# Reading an antibody interface with a Sphingomonas DUF167 protein

The starting design was an antibody Fv that sat with both variable domains against the strands and loops of its target, a DUF167 domain-containing protein from Sphingomonas. Every structure here was predicted and every change in binding computed from those structures; nothing was measured.

Target sequence: MNQSNNNGGLPFAADADGVTLAVRVTPRASRTEIVGVRDMTDGRLALAVRVASPPAEGKANAALIDFLADTLGIARSAINLRAGTSARLKLVRVSGDGPALAARLAALVGV

Starting design: VH: QVQLQESGPGLVEPSGTLSLTCAVSGGSISEINFYTWVRQTPGTGLEWIGEIFAEVLPTYNPSLKSRVTISVDKSKNQFSLKLSSVIAADTAAYYCARSDIDDDYKVYWGQGTLVTVSS VL: DIQMTQSPSSLSASVGDRVSITCRASQNRRGSVNWYQQKPGKAPKLLINATSKLQSGVPSRVSGSGSGTDFTLTISSLQSEDFATYYCQQPSFFGTTFGQGTKVEIK

Folding the sequences together gives this model.
């Protein structure tokens, strides 16, 4: 229901209507993939994702959204880039069944 | 070097609105920084009120969420706290802070300002 | 809700003593903890981020460790300037929680 401080050990938090996740994007990869969960300099966690696209912010953002939609099996329109459009660190909102989406994300990062 | 300074009324009437502003100098408000409000009493220690990331994503302490708003004014290089419907327990020292999360993690703090909710 | 519980709430120690402060999360967060020092009338000062990384200018007698739900700040040889209150904090993009604080009194 609410975002919770209690999800500090994961790069995402769920409520009833979706999941918010922190993503660190690396462009110019040979393929688009989840690398894993990585520590940031302040100890916060982000989902590290490589994207097979030029670093131009519109192209990397589109590649990330397409990848997440395909990986989670949801419509592209359910994914909204809430912050960090011009930065490698991004906050992404995924609309849907929050607990189910969180379970799928947890399985993808091996937890 | 980045400096932060809180300003606002030090006395607020019960049921009124506490309103504080944090002026940032020596650097501009940017998309990759966190802008945070924290308060403190002798009885409660440090209490995180909330923060705003990239001027668009506020996150609040669940216990205060219904009464708190944090916002950014980029044109004035400031961010703000509003806390509505104040009670005596809201009397505290209020601090603003900025967290830079680049290669060299650093947190900048204001000096703090006492706000008293008088009856 | 995750709460961060510090212990002890206060302690008295002599210069040269080894002191340890613990911070316990109510749930396993898998994340890290920051440690702050605060002296009267001053803003908090970050000592350690990411559980064990010392901030620039922090003396090596200060260290942090832990994982899961249990985290520890240790001062290996207490000095008079270490009189302060210490707070743990677990940051998150989705919110942050401070511990209740530990007051260290030098005797």
């Amino acid at each position: 229901m609410n975002q919770s401080n209690n999800n500090g050990g994961l790069p995402f938090a769920a409520d009833a209507d979706g999941v918010t996740l922190a993503v660190r994007v690396t462009p110019r990869a040979s393929r688009t993939e989840i690398v894993g969960v990585r520590d940031m300099t302040d100890g916060r966690l982000a989902l590290a994702v490589r994207v097979a696209s030029p670093p131009a912010e519109g192209k990397a953002n589109a590649a990330l959204i397409d990848f997440l939609a395909d990986t989670l099996g949801i419509a592209r329109s359910a994914i909204n880039l809430r912050a960090g459009t011009s930065a490698r660190l991004k906050l992404v909102r995924v609309s849907g069944d929050g607990p189910a989406l969180a379970a799928r994300l947890a399985a993808l990062v091996g937890v | 070097q980045v400096q932060l300074q809180e300003s606002g009324p030090g006395l607020v009437e019960p049921s009124g609105t506490l309103s504080l502003t944090c002026a940032v100098s020596g650097g501009s408000i940017s998309e990759i920084n966190f802008y945070t409000w924290v308060r403190q009493t002798p009885g409660t220690g440090l209490e995180w009120i909330g923060e705003i990331f990239a001027e668009v994503l506020p996150t609040y302490n669940p216990s205060l969420k219904s009464r708190v708003t944090i916002s950014v004014d980029k044109s004035k290089n400031q961010f703000s706290l509003k806390l509505s419907s104040v009670i005596a327990a809201d009397t505290a020292a209020y601090y603003c802070a900025r967290s830079d999360i680049d290669d060299d993690y650093k947190v900048y703090w204001g000096q703090g300002t006492l706000v008293t909710v008088s009856s | 809700d995750i709460q961060m519980t510090q212990s002890p709430s206060s302690l008295s120690a002599s210069v040269g003593d080894r002191v340890s402060i613990t911070c316990r999360a109510s749930q396993n967060r898998r994340g890290s903890v920051n440690w702050y020092q605060q002296k009267p009338g001053k803003a908090p000062k970050l000592l350690i981020n990411a559980t064990s990384k010392l901030q620039s200018g922090v003396p090596s007698r200060v260290s942090g460790s832990g994982s899961g739900t249990d985290f520890t700040l240790t001062i290996s040889s207490l000095q008079s300037e270490d009189f302060a209150t210490y707070y743990c904090q677990q940051p998150s993009f989705f919110g942050t929680t401070f511990g209740q604080g530990t007051k260290v009194e030098i005797k």

Antibody residues carry H: or L: for the heavy or light chain, and target residues have no prefix. Numbering runs sequentially along each chain.

The target loop from M40 to R44 lay between the two chains, with R44 surrounded by H:F34, H:E51 and CDR-L3. H:F53 and L:F93 rested on a hydrophobic strand surface around L91, while L:F94 covered a patch around F12. Each variant was made from the best design so far, called the reference.

## H:E51Q

In CDR-H2, H:E51 formed a salt bridge with R44. Versus the starting design, H:E51Q was predicted to bind better, and it became the reference.

The glutamine only grazed R44, so the contacts do not explain the gain. Possibly the salt bridge had not repaid the cost of stripping water from a carboxylate.

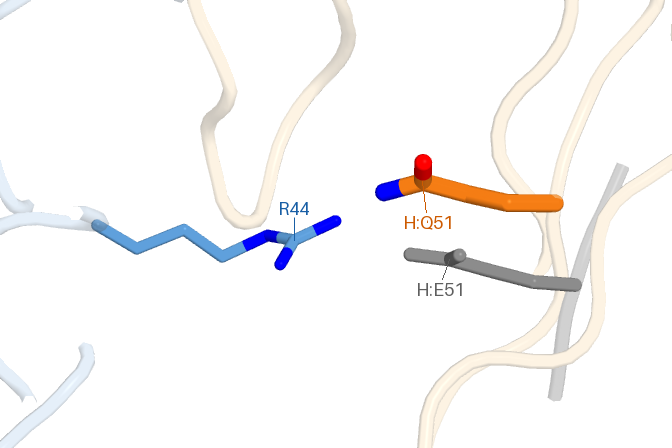
H:E51Q beside target R44, with the old side chain gray, the new one orange and the target blue. Each close-up shows one of several predicted models, with close polar atoms joined by dashes; the text follows the consensus of the predictions, so the two can differ.

## H:D103E/L:S92K

H:D103 made only glancing contact with T41, and L:S92 hydrogen-bonded to R44 through its backbone. Predicted binding by the H:D103E/L:S92K variant resembled that of the reference, and neither mutation was kept.

The glutamate stayed just as peripheral. The lysine retained the backbone bond, which needs no particular side chain, and added a contact with G9.

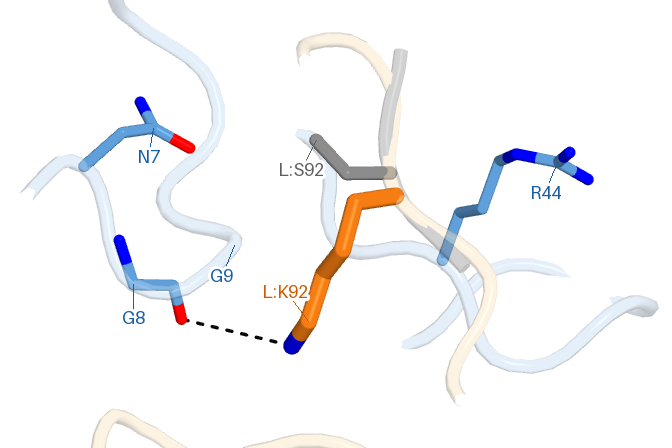
L:S92K with target N7, G8, G9 and R44.

## L:S92K

The same serine, bonded to R44 by its main chain, was next mutated alone. The short version for L:S92K was likely no change in binding, so the reference stood.

The lysine again reached G9 and kept its bond. Elsewhere, H:V56 gained a backbone hydrogen bond to R82, L:S32 lost its bond to G43, and L:F93 exchanged R44 for L91. These changes may simply have cancelled.

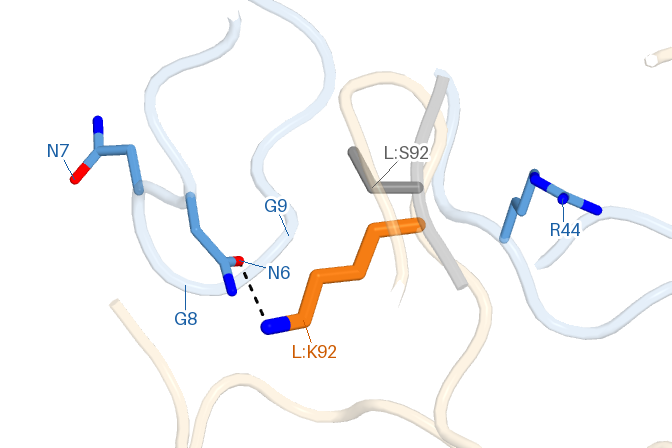
L:S92K with target N6, N7, G8, G9 and R44.

## L:F94Y

In the reference, L:F94 of CDR-L3 lay against N7, P11, F12, A13 and T20. L:F94Y appeared to leave computed affinity far lower, and it was dropped.

The variant could not be placed reliably on the target, leaving no new contacts to interpret. Tyrosine adds only a hydroxyl, so this largely nonpolar patch may lack room or a partner for it.

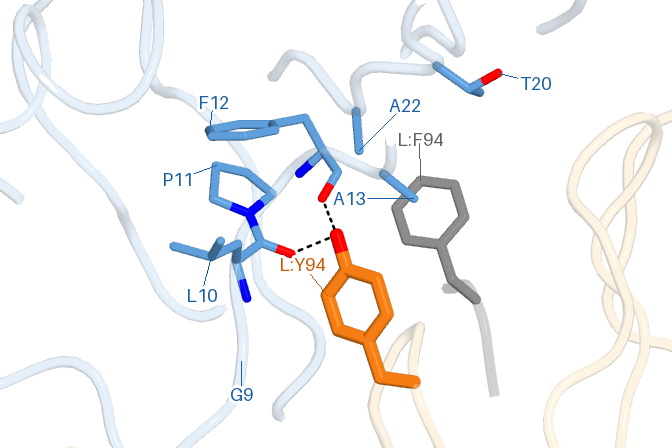
L:F94Y with target G9, L10, P11, F12, A13, T20 and A22.

## L:P91A

Also in CDR-L3, L:P91 leaned against R44. Versus the reference, L:P91A was predicted to bind far better, and it was carried forward with H:E51Q.

The pose shifted, and the alanine both touched D42 and R44 and formed main-chain hydrogen bonds with their backbones. New hydrogen bonds also joined H:Q51 to R44, H:Y105 to D42 and the L:S32 backbone to D39, although H:I101 left D42 and L:F93 left M40. Proline lacks an amide hydrogen and restricts the backbone, so removing it probably let CDR-L3 pair more closely with the target loop.

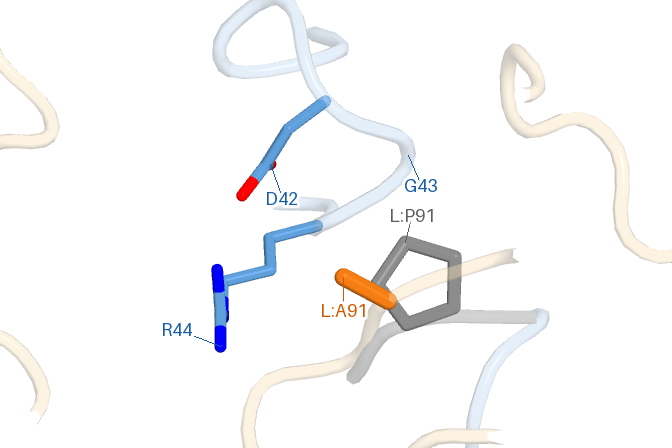
L:P91A with target D42, G43 and R44.

## H:F53L/H:S99L

H:F53 in CDR-H2 covered L89 and L91, while H:S99 in CDR-H3 just brushed R44. Modelled binding by the H:F53L/H:S99L variant trailed far behind that of the reference, and the pair was discarded.

H:L53 held on to L91 but lost L89, and H:L99 made only marginal contact with D42 and R44. The aromatic ring may be needed to span both target leucines, though added bulk beside the charged loop could also have hurt.

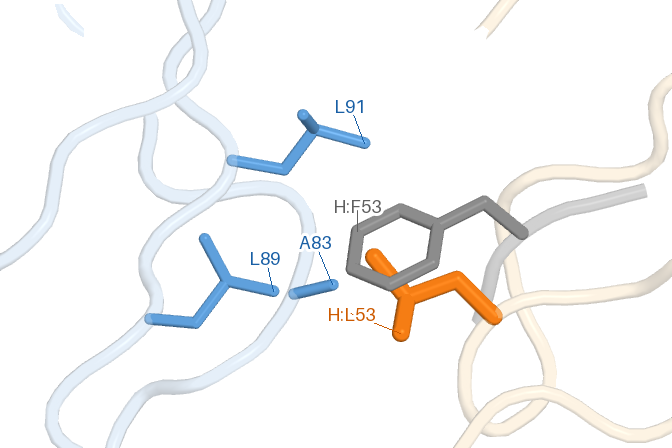
H:F53L with target A83, L89 and L91.

## H:F34L/H:Y60L

H:F34 in CDR-H1 lay against R44, whereas H:Y60 had no consistent target contact. The short version for H:F34L/H:Y60L was likely much worse binding, and the reference stayed.

H:L34 scarcely reached R44, and H:L60 remained unengaged. The H:Q51 bond to R44 disappeared, as did the contacts of H:L57 with L91 and L:A91 with D42, while L:S92 picked up G8 and L:F93 regained M40. Aromatic faces suit arginine's flat, charged group, making the lost H:F34 ring a plausible cause, but the mutations were not separated.

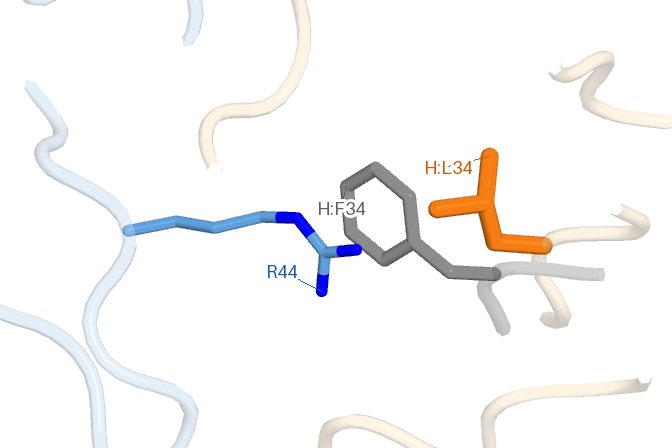
H:F34L with target R44.

## L:F94Y on the L:P91A background

With L:A91 in place, L:F94 still covered P11, F12, A13 and T20, and tyrosine was tried again. It seemed that L:F94Y once more left predicted affinity far lower, and it was not kept.

This time the variant took a shifted pose. The tyrosine touched N7, F12 and A13 but gave up P11 and T20, and L:S92 lost its backbone bond to R44. A penalty on both backgrounds suggests that the site accommodates the hydroxyl poorly.

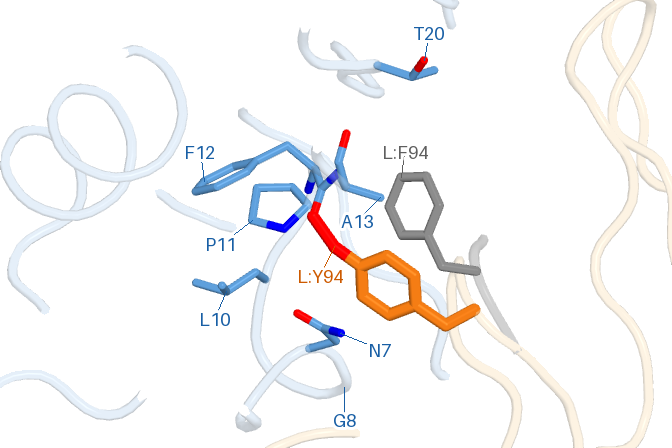
L:F94Y with target N7, G8, L10, P11, F12, A13 and T20.

## H:D102G

By now H:D102 in CDR-H3 only skimmed T41. Versus the reference, H:D102G was predicted to bind about equally well, and it was not adopted.

Glycine made the same faint contact, suggesting that the carboxylate had contributed little.

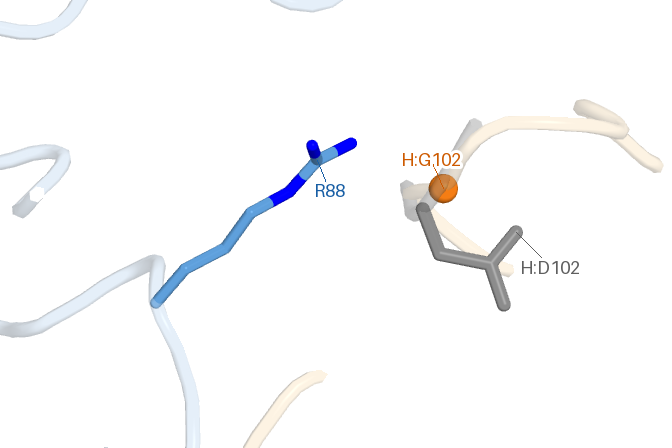
H:D102G with target R88.

## L:R29T/L:A91K

L:R29 in CDR-L1 hydrogen-bonded to N6 and touched G8, while L:A91 paired with the backbone of D42 and R44. Computed binding by the L:R29T/L:A91K variant resembled that of the reference, which was retained.

In a shifted pose, the threonine touched G8 and bonded to its backbone, and L:S92 reached G9. The lysine bonded to the D42 backbone and lay against R44 despite their like charges. The hydrogen bonds from H:Q51 to R44, H:Y105 to D42 and L:S32 to D39 were lost. Avoiding proline here may matter more than being small, although the threonine could have masked a cost.

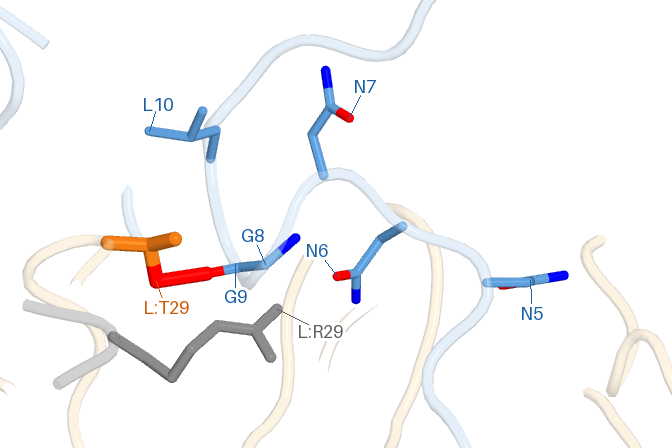
L:R29T with target N5, N6, N7, G8, G9 and L10.

## H:I101V/L:F93D

H:I101 touched L89, and L:F93 nestled among A22, R44, L45 and L89. In short, H:I101V/L:F93D was expected to bind far worse, and it was set aside.

No dependable pose emerged. Putting a carboxylate in place of a ring in mostly hydrophobic surroundings seems the likelier cause, though the valine was never tested alone.

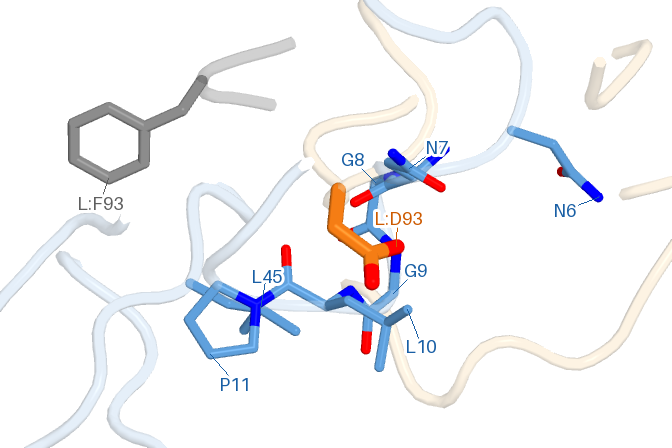
L:F93D laid onto the earlier design's pose, with target N6, N7, G8, G9, L10, P11 and L45.

## H:I101L/L:R30L

H:I101 in CDR-H3 rested on L89, while L:R30 in CDR-L1 hovered loosely near G9, V37, D39, L45, V109 and V111. H:I101L/L:R30L appeared to leave modelled affinity higher, and both mutations joined the reference.

H:L101 now met M40, and L:L30 settled on L45. L:R29 traded G8 for a hydrogen bond to the G43 backbone, L:I2 and L:S92 gained G8 and G9 respectively, and L:A91 lost its packing against D42. Leucine probably suited the nonpolar surface around L45 better than arginine, but either mutation could account for the gain.

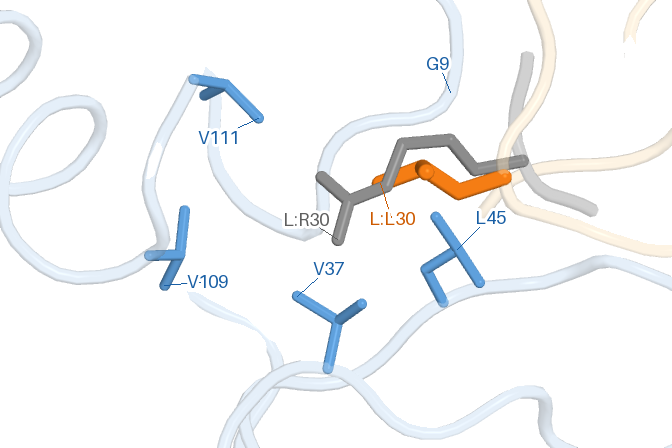
L:R30L with target G9, V37, L45, V109 and V111.

## H:I32V

H:I32 in CDR-H1 sat at the edge of contact with A87 and L89. Versus the reference, H:I32V was computed to bind about equally well, and the isoleucine stayed.

The shorter valine made no lasting contact. Apparently there had been little to lose.

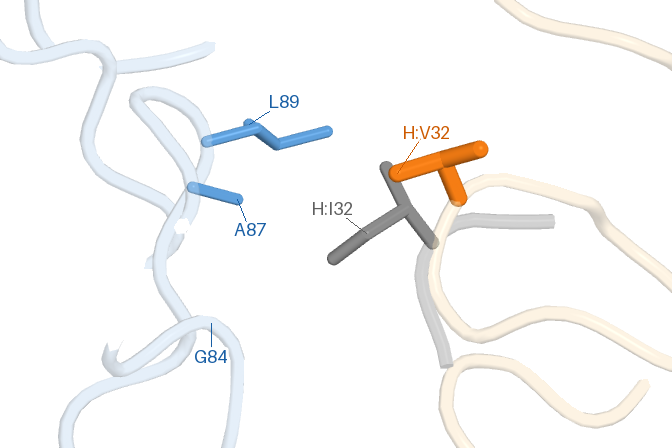
H:I32V with target G84, A87 and L89.

## L:A50H

L:A50 in CDR-L2 shared a main-chain hydrogen bond with T41. Predicted binding by the L:A50H variant was close to that of the reference, so the alanine remained.

Histidine preserved the bond and added contacts with D39 and T41. Contacts on this polar surface may only have replaced equally good ones with water.

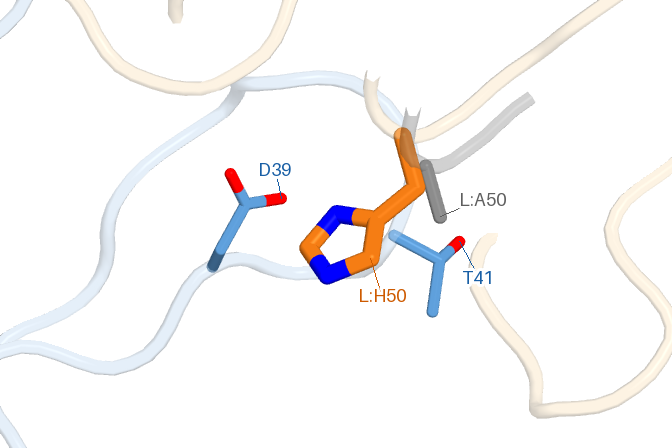
L:A50H with target D39 and T41.

## H:I32M/L:R29I

H:I32 still only brushed A87 and L89, and L:R29 was bonded to the G43 backbone. The short version for H:I32M/L:R29I was likely better binding, and this variant became the reference.

Methionine spread across A83, G84, A87 and L89, whereas L:I29 lost the hydrogen bond and merely grazed G8. The target's N-terminal tail also gained contacts, S4 with H:W48 and N2 with H:Y60, the latter including a backbone hydrogen bond. The longer, flexible methionine plausibly reached a surface that isoleucine and valine could not cover, though its effect was not isolated.

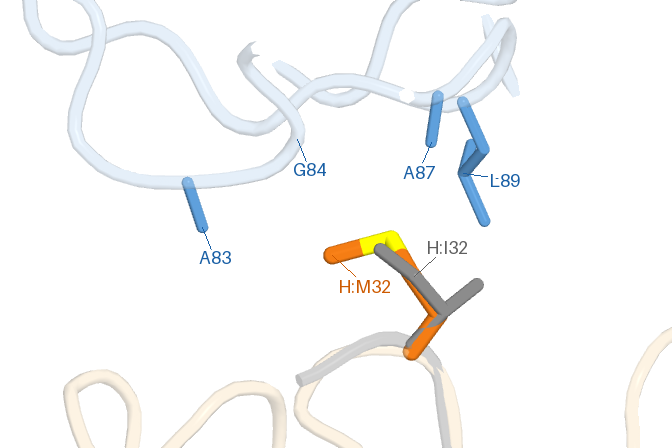
H:I32M with target A83, G84, A87 and L89.

## H:I32M/H:E51Q/H:I101L/L:R29I/L:R30L/L:P91A together

This combination was the best overall, predicted to bind far better than the start and with a confidently modelled interface.

Final design: VH: QVQLQESGPGLVEPSGTLSLTCAVSGGSISEMNFYTWVRQTPGTGLEWIGQIFAEVLPTYNPSLKSRVTISVDKSKNQFSLKLSSVIAADTAAYYCARSDLDDDYKVYWGQGTLVTVSS VL: DIQMTQSPSSLSASVGDRVSITCRASQNILGSVNWYQQKPGKAPKLLINATSKLQSGVPSRVSGSGSGTDFTLTISSLQSEDFATYYCQQASFFGTTFGQGTKVEIK

R44 remained central, enclosed by H:F34, H:L101, L:A91 and L:F93 and hydrogen-bonded by H:Q51 and the L:S92 backbone. The main-chain bonds first made by L:A91 were no longer evident, so they may not be the whole explanation for its benefit.

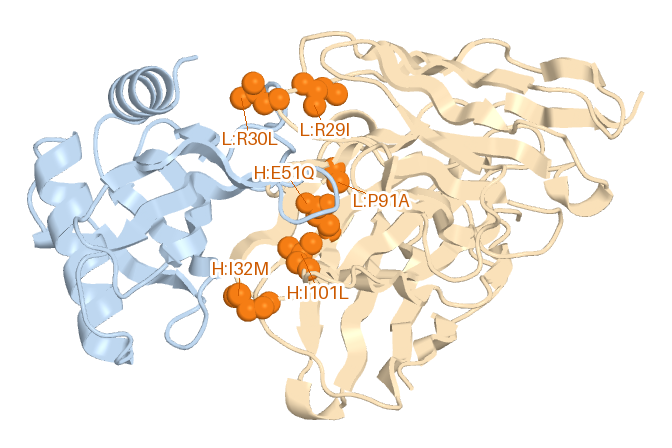
The final complex, with the target pale blue, the binder pale orange and side chains that differ from the start as orange spheres.

## What this target wants from a binder

The predictions favored a binder that surrounds R44 and hydrogen-bonds to the loop leading up to it. That meant an aromatic ring at H:F34, neutral H:Q51 in preference to glutamate, and L:A91 in preference to proline.

On the neighbouring hydrophobic surfaces, they favored phenylalanine at L:F94 for the F12 patch, and at L:F93 and H:F53 for the strands around L89. Aliphatic side chains extended this coverage, with L:L30 on L45, H:L101 on M40 and H:M32 near A87. Only the preferences at H:Q51, L:A91 and L:F94 rest on single mutations; the others are inferred from pairs.

The models argued against tyrosine at L:F94 and, less directly, against a charge at L:F93 or leucine in place of H:F34 or H:F53. Changes at H:D102, H:D103, L:A50 and L:S92, where contact was faint or ran through the backbone, made little predicted difference.